# Reading the interface of a helical minibinder

The starting design is a 78-residue minibinder that lays two helices against a largely helical surface of a Lachnospiraceae transcriptional regulator.

Target sequence, possibly one domain of the protein: MKSIQNSSQTTIWKVARLKRAMTQPRYGSRLAAAQDIGMGESTLAAIENGDRIPLPEEVWMMAEVYNAPELKCTFCHDYCRLGVDVPKAEDASLEHIAVNAYNVLRNTSQLRDSLMEIVADGKITDDEKPEMTRILKALDDVVQVAQDLKYAVQKSEIEERRYG

Starting design: MERERERLKRRFKRIMREYDRQFEKVMRKFEEFMEAMASGGDDPTLRELLREIARLMIELARLFRKLVDLLREMFESQ

Folding the sequences together gives this model.
Amino acid sequence: MKSIQNSSQTTIWKVARLKRAMTQPRYGSRLAAAQDIGMGESTLAAIENGDRIPLPEEVWMMAEVYNAPELKCTFCHDYCRLGVDVPKAEDASLEHIAVNAYNVLRNTSQLRDSLMEIVADGKITDDEKPEMTRILKALDDVVQVAQDLKYAVQKSEIEERRYG
Amino acid sequence: MERERERLKRRFKRIMREYDRQFEKVMRKFEEFMEAMASGGDDPTLRELLREIARLMIELARLFRKLVDLLREMFESQ
């Protein structure tokens, strides 16, 4: 079972607030941050302690208030790990797309090993057909991520050239 | 039939070695990118690293597709 919370560490939500506080001292106050986000302080505390998963709108507001767009990327990955469908973010930041690409690649080692076992076996059994389906999907994912990264870099270069 | 299957297996293993080498290149470049990001690298430097990663990943995807196509050929002949 996948863990919703990654250990006893401080959550990314609290880290983002405290990081923002380094340039905006107001956000050293959880109460002030909660007011600007539009939630109760106890709600933000529960989110920061890992006791509650924030709603998508709350993540959006935290990302804007803390100037931390990476929070949206992390939230999308956590939602997928909980089995909730999350729309793909086609306007995701370059860093988000890069982190996603890295994660996709890191997970392909198991698929590489599966390919070698299937070749060594010399035939596809009924037990191996679902694995072939997973391999074909993984190929589609690698292709898509490579294309997404390519387009994101090109878009970033065009926007920089237009606006300096 | 058995001879053709062994030919396909040899080609599969050869392309798998190319895939492994390309995979290592991609992972090393990601490590460079993450280190540059952690040390406060500027945006043009980070973008250039990501551009190279994208180029390397497209080649990796090409190799992966060749492996899948070879697998399909080997098992369609059963």
């Amino acid at each position: 079972m996948k863990s919703i919370q990654n250990s006893s560490q401080t959550t990314i939500w609290k880290v983002a607030r405290l990081k923002r506080a380094m340039t905006q001292p107001r956000y050293g106050s959880r109460l002030a941050a909660a007011q600007d986000i539009g939630m109760g302080e106890s709600t933000l505390a529960a989110i920061e302690n890992g006791d509650r998963i924030p709603l998508p709108e709350e993540v959006w507001m935290m990302a804007e208030v803390y100037n931390a767009p990476e929070l949206k990327c992390t939230f999308c990955h956590d939602y997928c790990r909980l089995g909730v469908d999350v729309p793909k973010a086609e306007d995701a930041s370059l860093e988000h797309i890069a982190v996603n690409a890295y994660n996709v690649l890191r997970n392909t080692s198991q698929l590489r090993d599966s390919l070698m076992e299937i070749v060594a076996d010399g035939k596809i059994t009924d037990d191996e057909k679902p694995e072939m389906t997973r391999i074909l999907k993984a190929l589609d994912d690698v292709v898509q991520v490579a294309q997404d990264l390519k387009y994101a870099v090109q878009k970033s270069e065009i926007e920089e050239r237009r606006y300096g | 039939m058995e001879r053709e299957r062994e030919r396909l297996k040899r080609r599969f293993k050869r392309i798998m070695r190319e895939y492994d080498r390309q995979f290592e290149k991609v992972m090393r470049k990601f490590e460079e990118f993450m280190e540059a990001m952690a040390s406060g690298g500027d945006d043009p430097t980070l973008r250039e690293l990501l551009r190279e990663i994208a180029r390397l990943m497209i080649e990796l995807a090409r190799l992966f597709r060749k492996l899948v196509d070879l697998l399909r050929e080997m098992f369609e002949s059963q």

All structures and outcomes here are computational predictions, not measurements.

Substitutions are always in the binder, and residues numbered above 78 always belong to the target. On binder helix 1, F12 and M16 cover target L115 and M116, D20 forms a salt bridge with R112, and F30 rests against A98, A101, Y102 and L105. Helix 2 runs back from R47 and R51, which pair with target E160 and E157, to F75, which meets the loop at G122 to I124. Each design is built on the best one so far, called the template, and compared with it.

## 1. D20S/R55D/F64L

D20 pairs with R112, R55 has no steady partner, and F64 contacts L115, I135, A138 and L139. Is this variant expected to bind the target worse?

Prediction: No, about equally, so the template stays. S20 loses its salt bridge, D55 forms one with K150, and L64 contacts L111 and L139. Losses and gains may cancel.

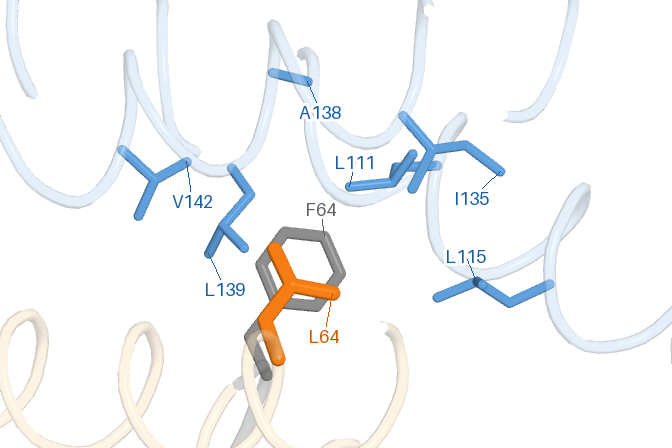
F64L near target L111, L115, I135 and L139, with the old side chain gray, the new one orange and target residues blue. Throughout, dashed lines are the polar contacts of just the one model drawn; the text follows the consensus of the predictions, so the two can differ.

## 2. L50K/F75L

L50 lies against L94 and L149, while F75 meets I118 and the loop. Would these substitutions change the predicted binding?

Prediction: Yes, it is far weaker, and the binder cannot be placed with confidence. Burying a charged lysine between leucines is a plausible cause, though the smaller residue at 75 may contribute.

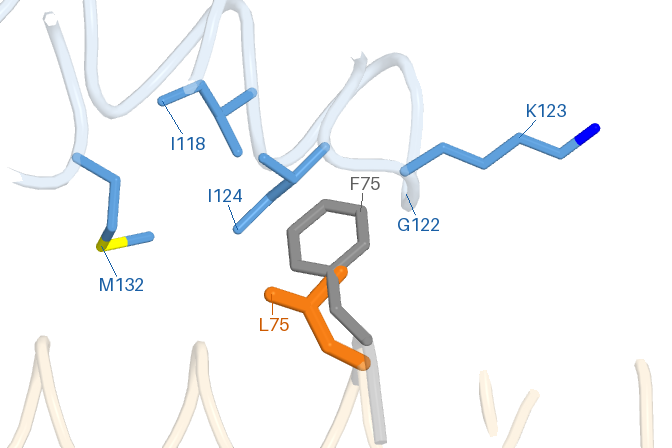
F75L beside target I118, G122, K123 and I124.

## 3. M16D/D20E/L71F

M16 covers R112, L115 and M116, D20 pairs with R112, and L71 touches L115, I118 and M132. Which is modelled to bind more tightly, variant or template?

Prediction: The template. The variant has no reliable pose, so contacts cannot explain the result. Chemically, a short, charged aspartate seems a poor cover for the greasy patch under position 16.

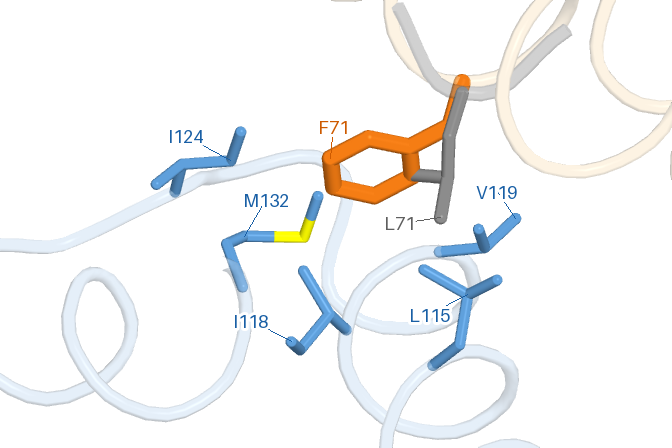
L71F among target L115, I118, V119 and M132.

## 4. M16E/D20E

The same two neighbours of R112 change, now with L71 left alone. Would this help or hurt the predicted interaction?

Prediction: Hurt. E16 keeps only M116 and E20 just grazes R112, although binder Y19 now leans on that arginine. Lost nonpolar cover and the lost salt bridge probably both matter. Keeping a charge does not guarantee keeping its pairing.

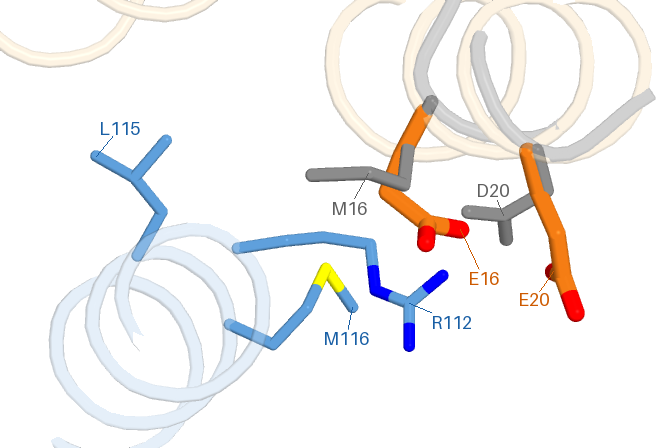
M16E/D20E facing target R112, L115 and M116.

## 5. M34F/V68I

M34 on helix 1 touches Y102, and V68 on helix 2 touches L139. Do these substitutions raise, lower or preserve computed binding?

Prediction: They raise it, and this design becomes the template. F34 spans A98, V99 and Y102, while I68 reaches I135, L136 and L139. Binder Y19, L50 and L67 gain contacts as M57 loses some. Larger hydrophobic side chains seem to fill available space, though neither can be credited alone.

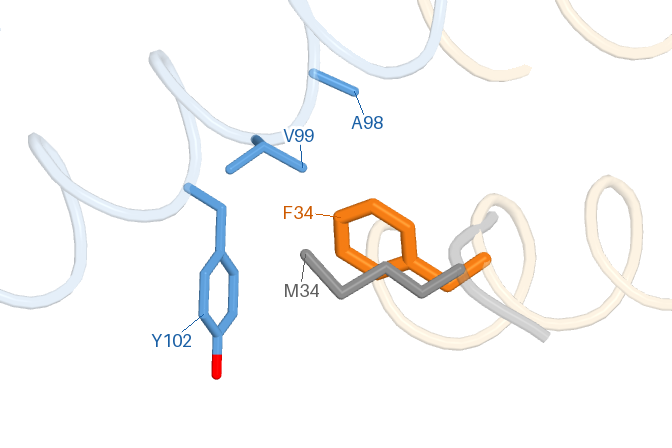
M34F beside target A98, V99 and Y102.

## 6. F30L/L46V/R72I

F30 sits on A98, A101, Y102 and L105. L46 has no steady contact, and R72 only brushes L136. Is the interaction likely to be reinforced?

Prediction: No, likely undermined. L30 no longer reaches L105, neither V46 nor I72 engages the target, and contacts shift elsewhere. Leucine may be too small for the space above the target's alanines.

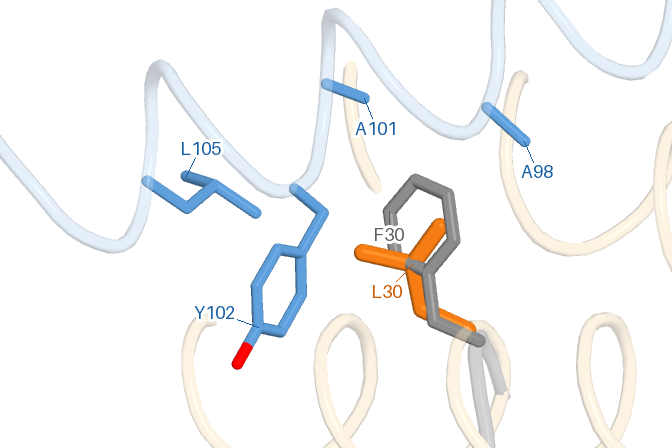
F30L near target A98, A101, Y102 and L105, with the old binder laid onto the new pose.

## 7. K9W/F33K

Toward opposite ends of helix 1, K9 touches V119 and F33 touches A98. Is the variant expected to bind worse?

Prediction: Yes, worse. W9 finds no partner beyond V119, and K33 only skims E95 and A98. The likely cost is aromatic packing given up with no salt bridge in return.

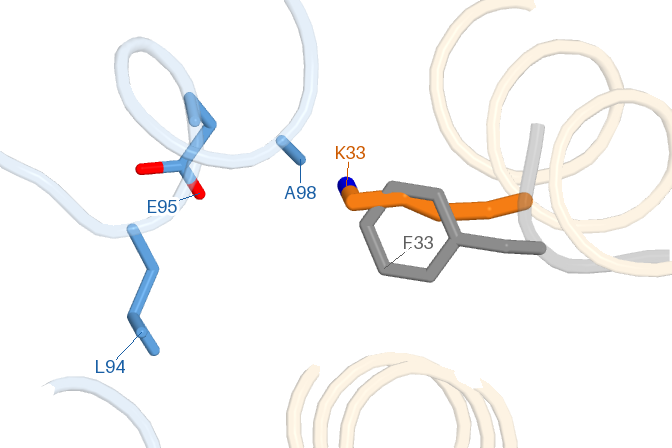
F33K near target L94, E95 and A98.

## 8. M16A/R47F

M16 covers R112, L115 and M116. R47 lies along V153 and S156 and pairs with E160. Would this variant be expected to bind any differently from the template?

Prediction: Yes, more weakly. A16 hardly reaches the target. F47 contacts L94, S156, E157 and E160, but the salt bridge is gone and binder D43 sits near the like-charged E160. Either substitution could be responsible.

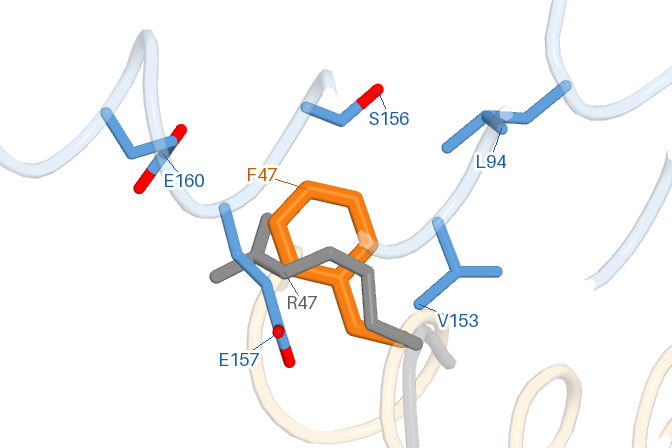
R47F among target L94, S156, E157 and E160.

## 9. L46M/R47Y/R65N

On helix 2, L46 has no steady partner, R47 pairs with E160, and R65 rests on L139. Does the variant or the template have the tighter predicted binding?

Prediction: The template does. M46 stays unengaged, Y47 touches L94 and E160 without a charge pair, and N65 nearly loses L139. Arginine offers both a charge and a long nonpolar stem, and the replacements may fall short on either.

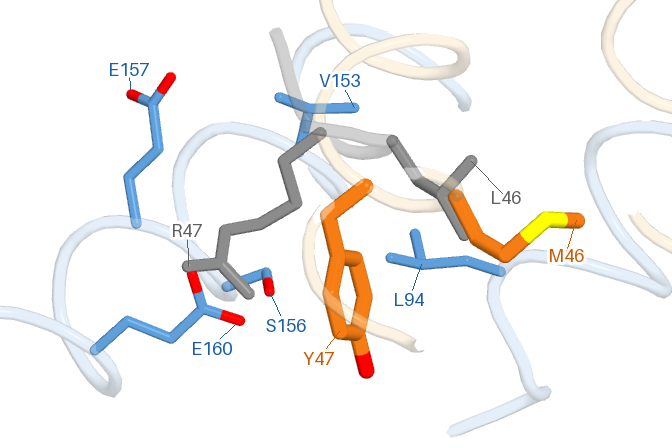
R47Y and L46M near target L94, V153 and E160.

## 10. F34I/F75T

In the template, F34 spans A98, V99 and Y102, and F75 touches I124. Would replacing both rings help or hurt the modelled interaction?

Prediction: Hurt. T75 still touches I124, but I34 makes no lasting contact. That suggests position 34 needs more reach than isoleucine offers, although the two changes are not separated.

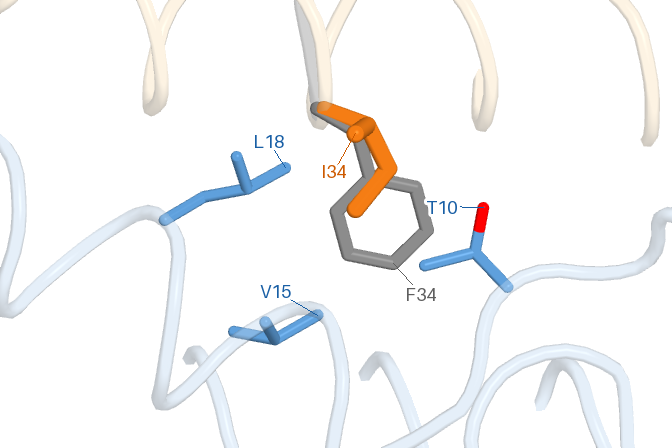
F34I with target residues T10, V15 and L18, the old binder laid onto the new pose.

## 11. F30W/I58L/L60Y

F30 covers A98, A101, Y102 and L105, whereas I58 only grazes A146 and L60 only grazes L105. Does this set raise, lower or preserve predicted binding?

Prediction: It raises it, and all three substitutions enter the template. W30 trades L105 for L149, spanning two target helices. L58 settles onto A146, and Y60 contacts L105, T108 and V142 while hydrogen-bonding to T108. The gain plausibly comes from filling loose spots and giving a polar target group a partner.

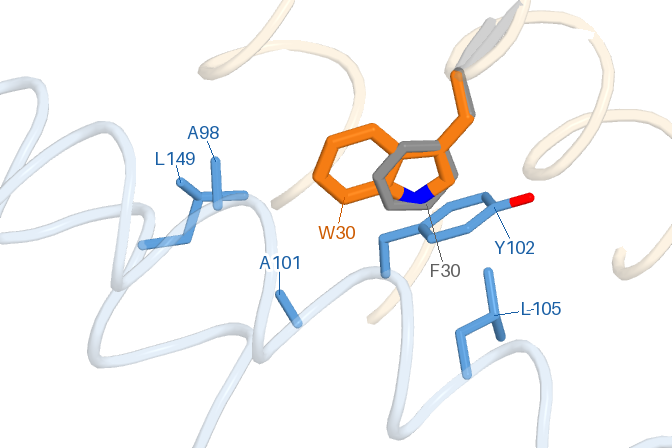
F30W among target A98, A101, Y102, L105 and L149, with the old binder laid onto the new pose.

## 12. M27P/A61M

M27 lies on Y102 and L105, and A61 lightly touches L139, V142 and V143. Are these substitutions likely to reinforce the interaction?

Prediction: No, they likely undermine it severely, leaving no dependable pose. Proline lacks the backbone NH that a helix uses for hydrogen bonding and may distort helix 1. Methionine may also crowd the space at 61.

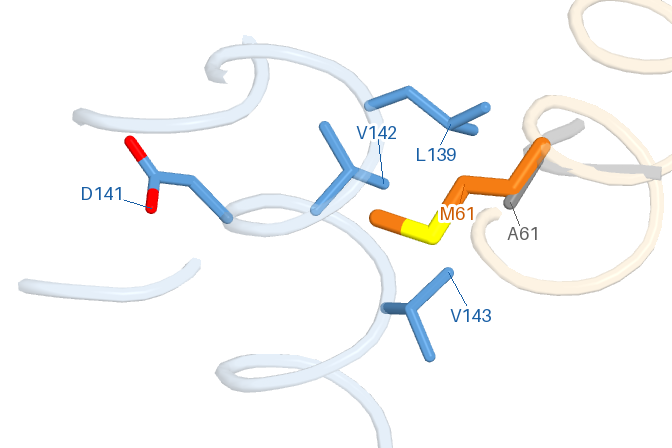
A61M near target L139, V142 and V143, with the variant laid onto the template's pose.

## 13. D20L/F75V

D20 pairs with R112, and F75 contacts I118, G122, K123 and I124. Is this variant predicted to bind worse?

Prediction: Yes, worse. L20 touches R112 but cannot balance its charge, V75 keeps only I124, and binder M16 slips off R112. The missing salt bridge, the reduced loop coverage or both may account for it.

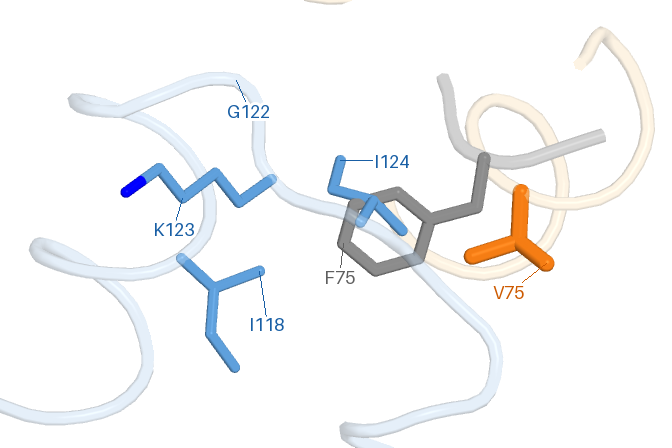
F75V beside target I118, G122, K123 and I124.

## 14. F23Y/F64L

F23 rests on L105 and S109, while F64 contacts L111, L115, I135 and L139. Would computed binding differ from the template's?

Prediction: Yes, it is stronger, and this becomes the template. Y23 keeps the same partners and L64 keeps only L139, while binder I68 picks up L139 and F75 picks up V119. The contacts do not clearly explain the gain. A smaller residue at 64 may let helix 2 settle, but design 1 also carries F64L and shows no net benefit.

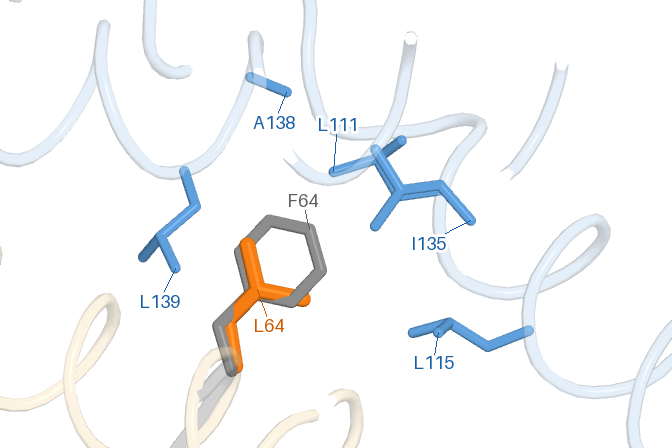
F64L among target L111, L115, I135 and L139.

## 15. A38D/R72M/F75V

A38 has no steady contact, R72 lies on L136, and F75 covers I118, V119 and the loop. Which should bind more tightly, variant or template?

Prediction: Neither; they look equivalent, and the template is kept. D38 stays free, M72 brushes I124 and M132, and V75 holds K123 and I124. Valine is tolerated in this setting, which hints that D20L matters in design 13, although the templates differ.

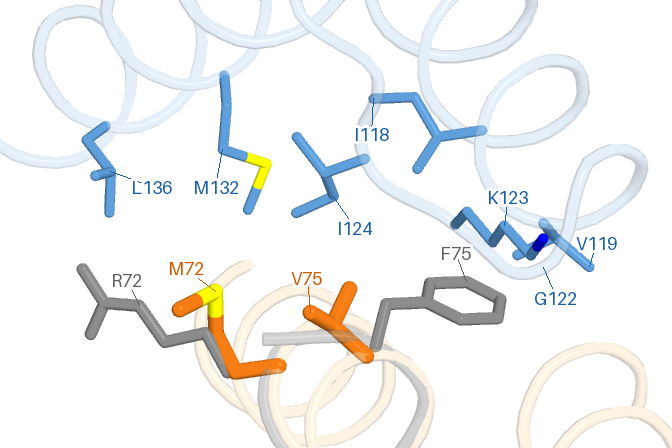
F75V and R72M near target K123, I124, M132 and L136.

## 16. Y19R/R51Y

Y19 skims T108 and L111. R51 rests on V153 and pairs with E157. Would these substitutions help or hurt the predicted interaction?

Prediction: Hurt. R19 brings a positive charge close to R112, and Y51 contacts K150, V153 and Q154 but forfeits the salt bridge. Poorer charge matching at both sites is a reasonable explanation.

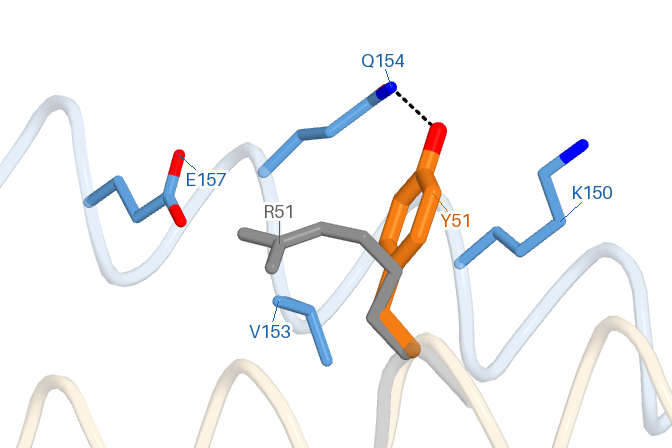
R51Y beside target K150, V153, Q154 and E157.

## 17. F12V/R72L

F12 covers L115 and V119, and R72 touches L136. Does this pair raise, lower or preserve modelled binding?

Prediction: It lowers it. V12 loses L115, and L72 only brushes M132. Binder K13 gains V119, but L71 and F75 both lose it, and F75 also leaves I118. The ring at 12 may help organize this hydrophobic cluster.

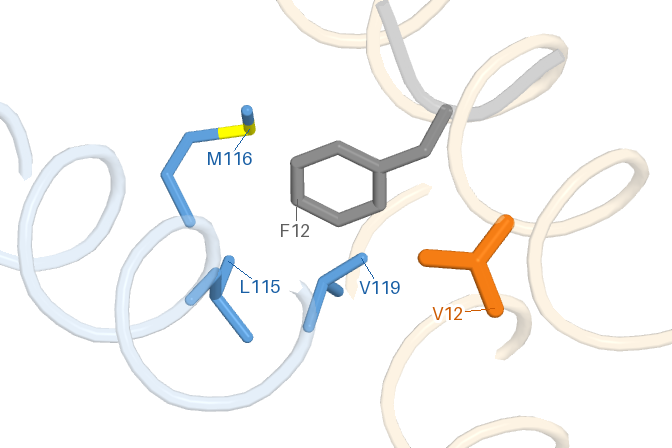
F12V facing target L115, M116 and V119.

## 18. R47F/M74I

R47 lies along S156 and E157 and pairs with E160, while M74 hardly reaches V119. Is the interaction likely to be reinforced?

Prediction: No, likely left as is, so the template stands. I74 remains marginal, and F47 contacts L94, S156, E157 and E160. That packing may offset the lost salt bridge and the approach of binder D43 to E160. This makes M16A the likelier cause of the drop in design 8.

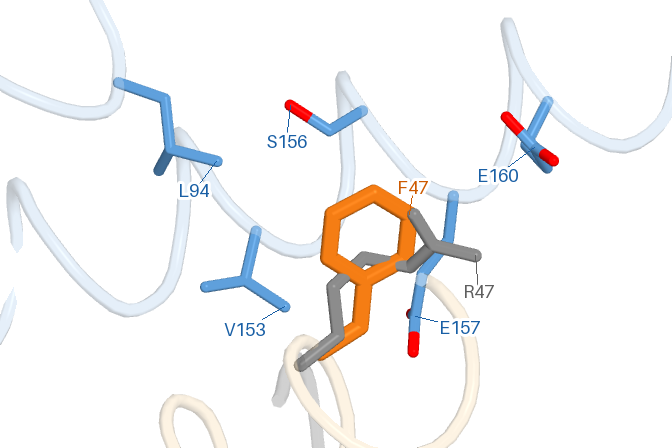
R47F near target L94, S156, E157 and E160.

## What the predictions favor

The best design is design 14, which carries F23Y/F30W/M34F/I58L/L60Y/F64L/V68I. It has a confidently modelled interface and is predicted to bind far better than the start.

Final sequence: MERERERLKRRFKRIMREYDRQYEKVMRKWEEFFEAMASGGDDPTLRELLREIARLMLEYARLLRKLIDLLREMFESQ

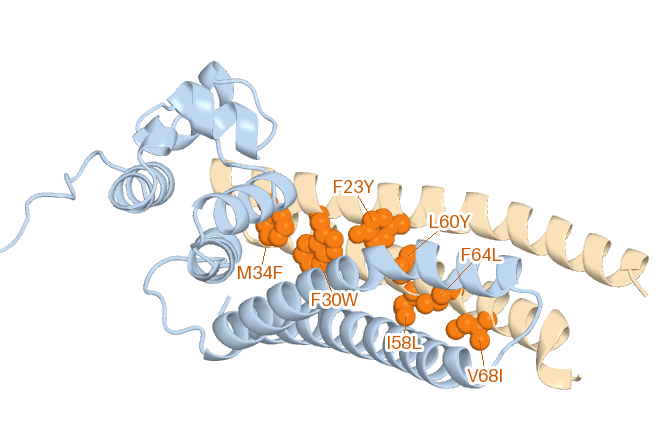
The final complex, with the target pale blue, the binder pale orange and side chains that differ from the start as orange spheres.

For this target, the predictions favor a long hydrophobic face, although grouped substitutions leave each position's share uncertain. Helix 1 does best with F12 and M16 over target L115, an aromatic residue at 23 beside L105, and large rings at 30, 33 and 34, where W30 reaches across to L149. Helix 2 does best with aliphatic side chains at 50, 58, 64, 68 and 71, and a tyrosine at 60 that hydrogen-bonds to target T108.

Along that face, the favored charges are aspartate at 20 for target R112 and arginine at 51 for E157. Positions 47 and 75 are more negotiable, accepting phenylalanine and valine respectively in some settings.

The predictions argue against charges at binder positions 16, 33 and 50, a positive residue at 19, and smaller side chains at 12, 16, 30 or 34. They also strongly disfavor proline at 27 combined with extra bulk at 61.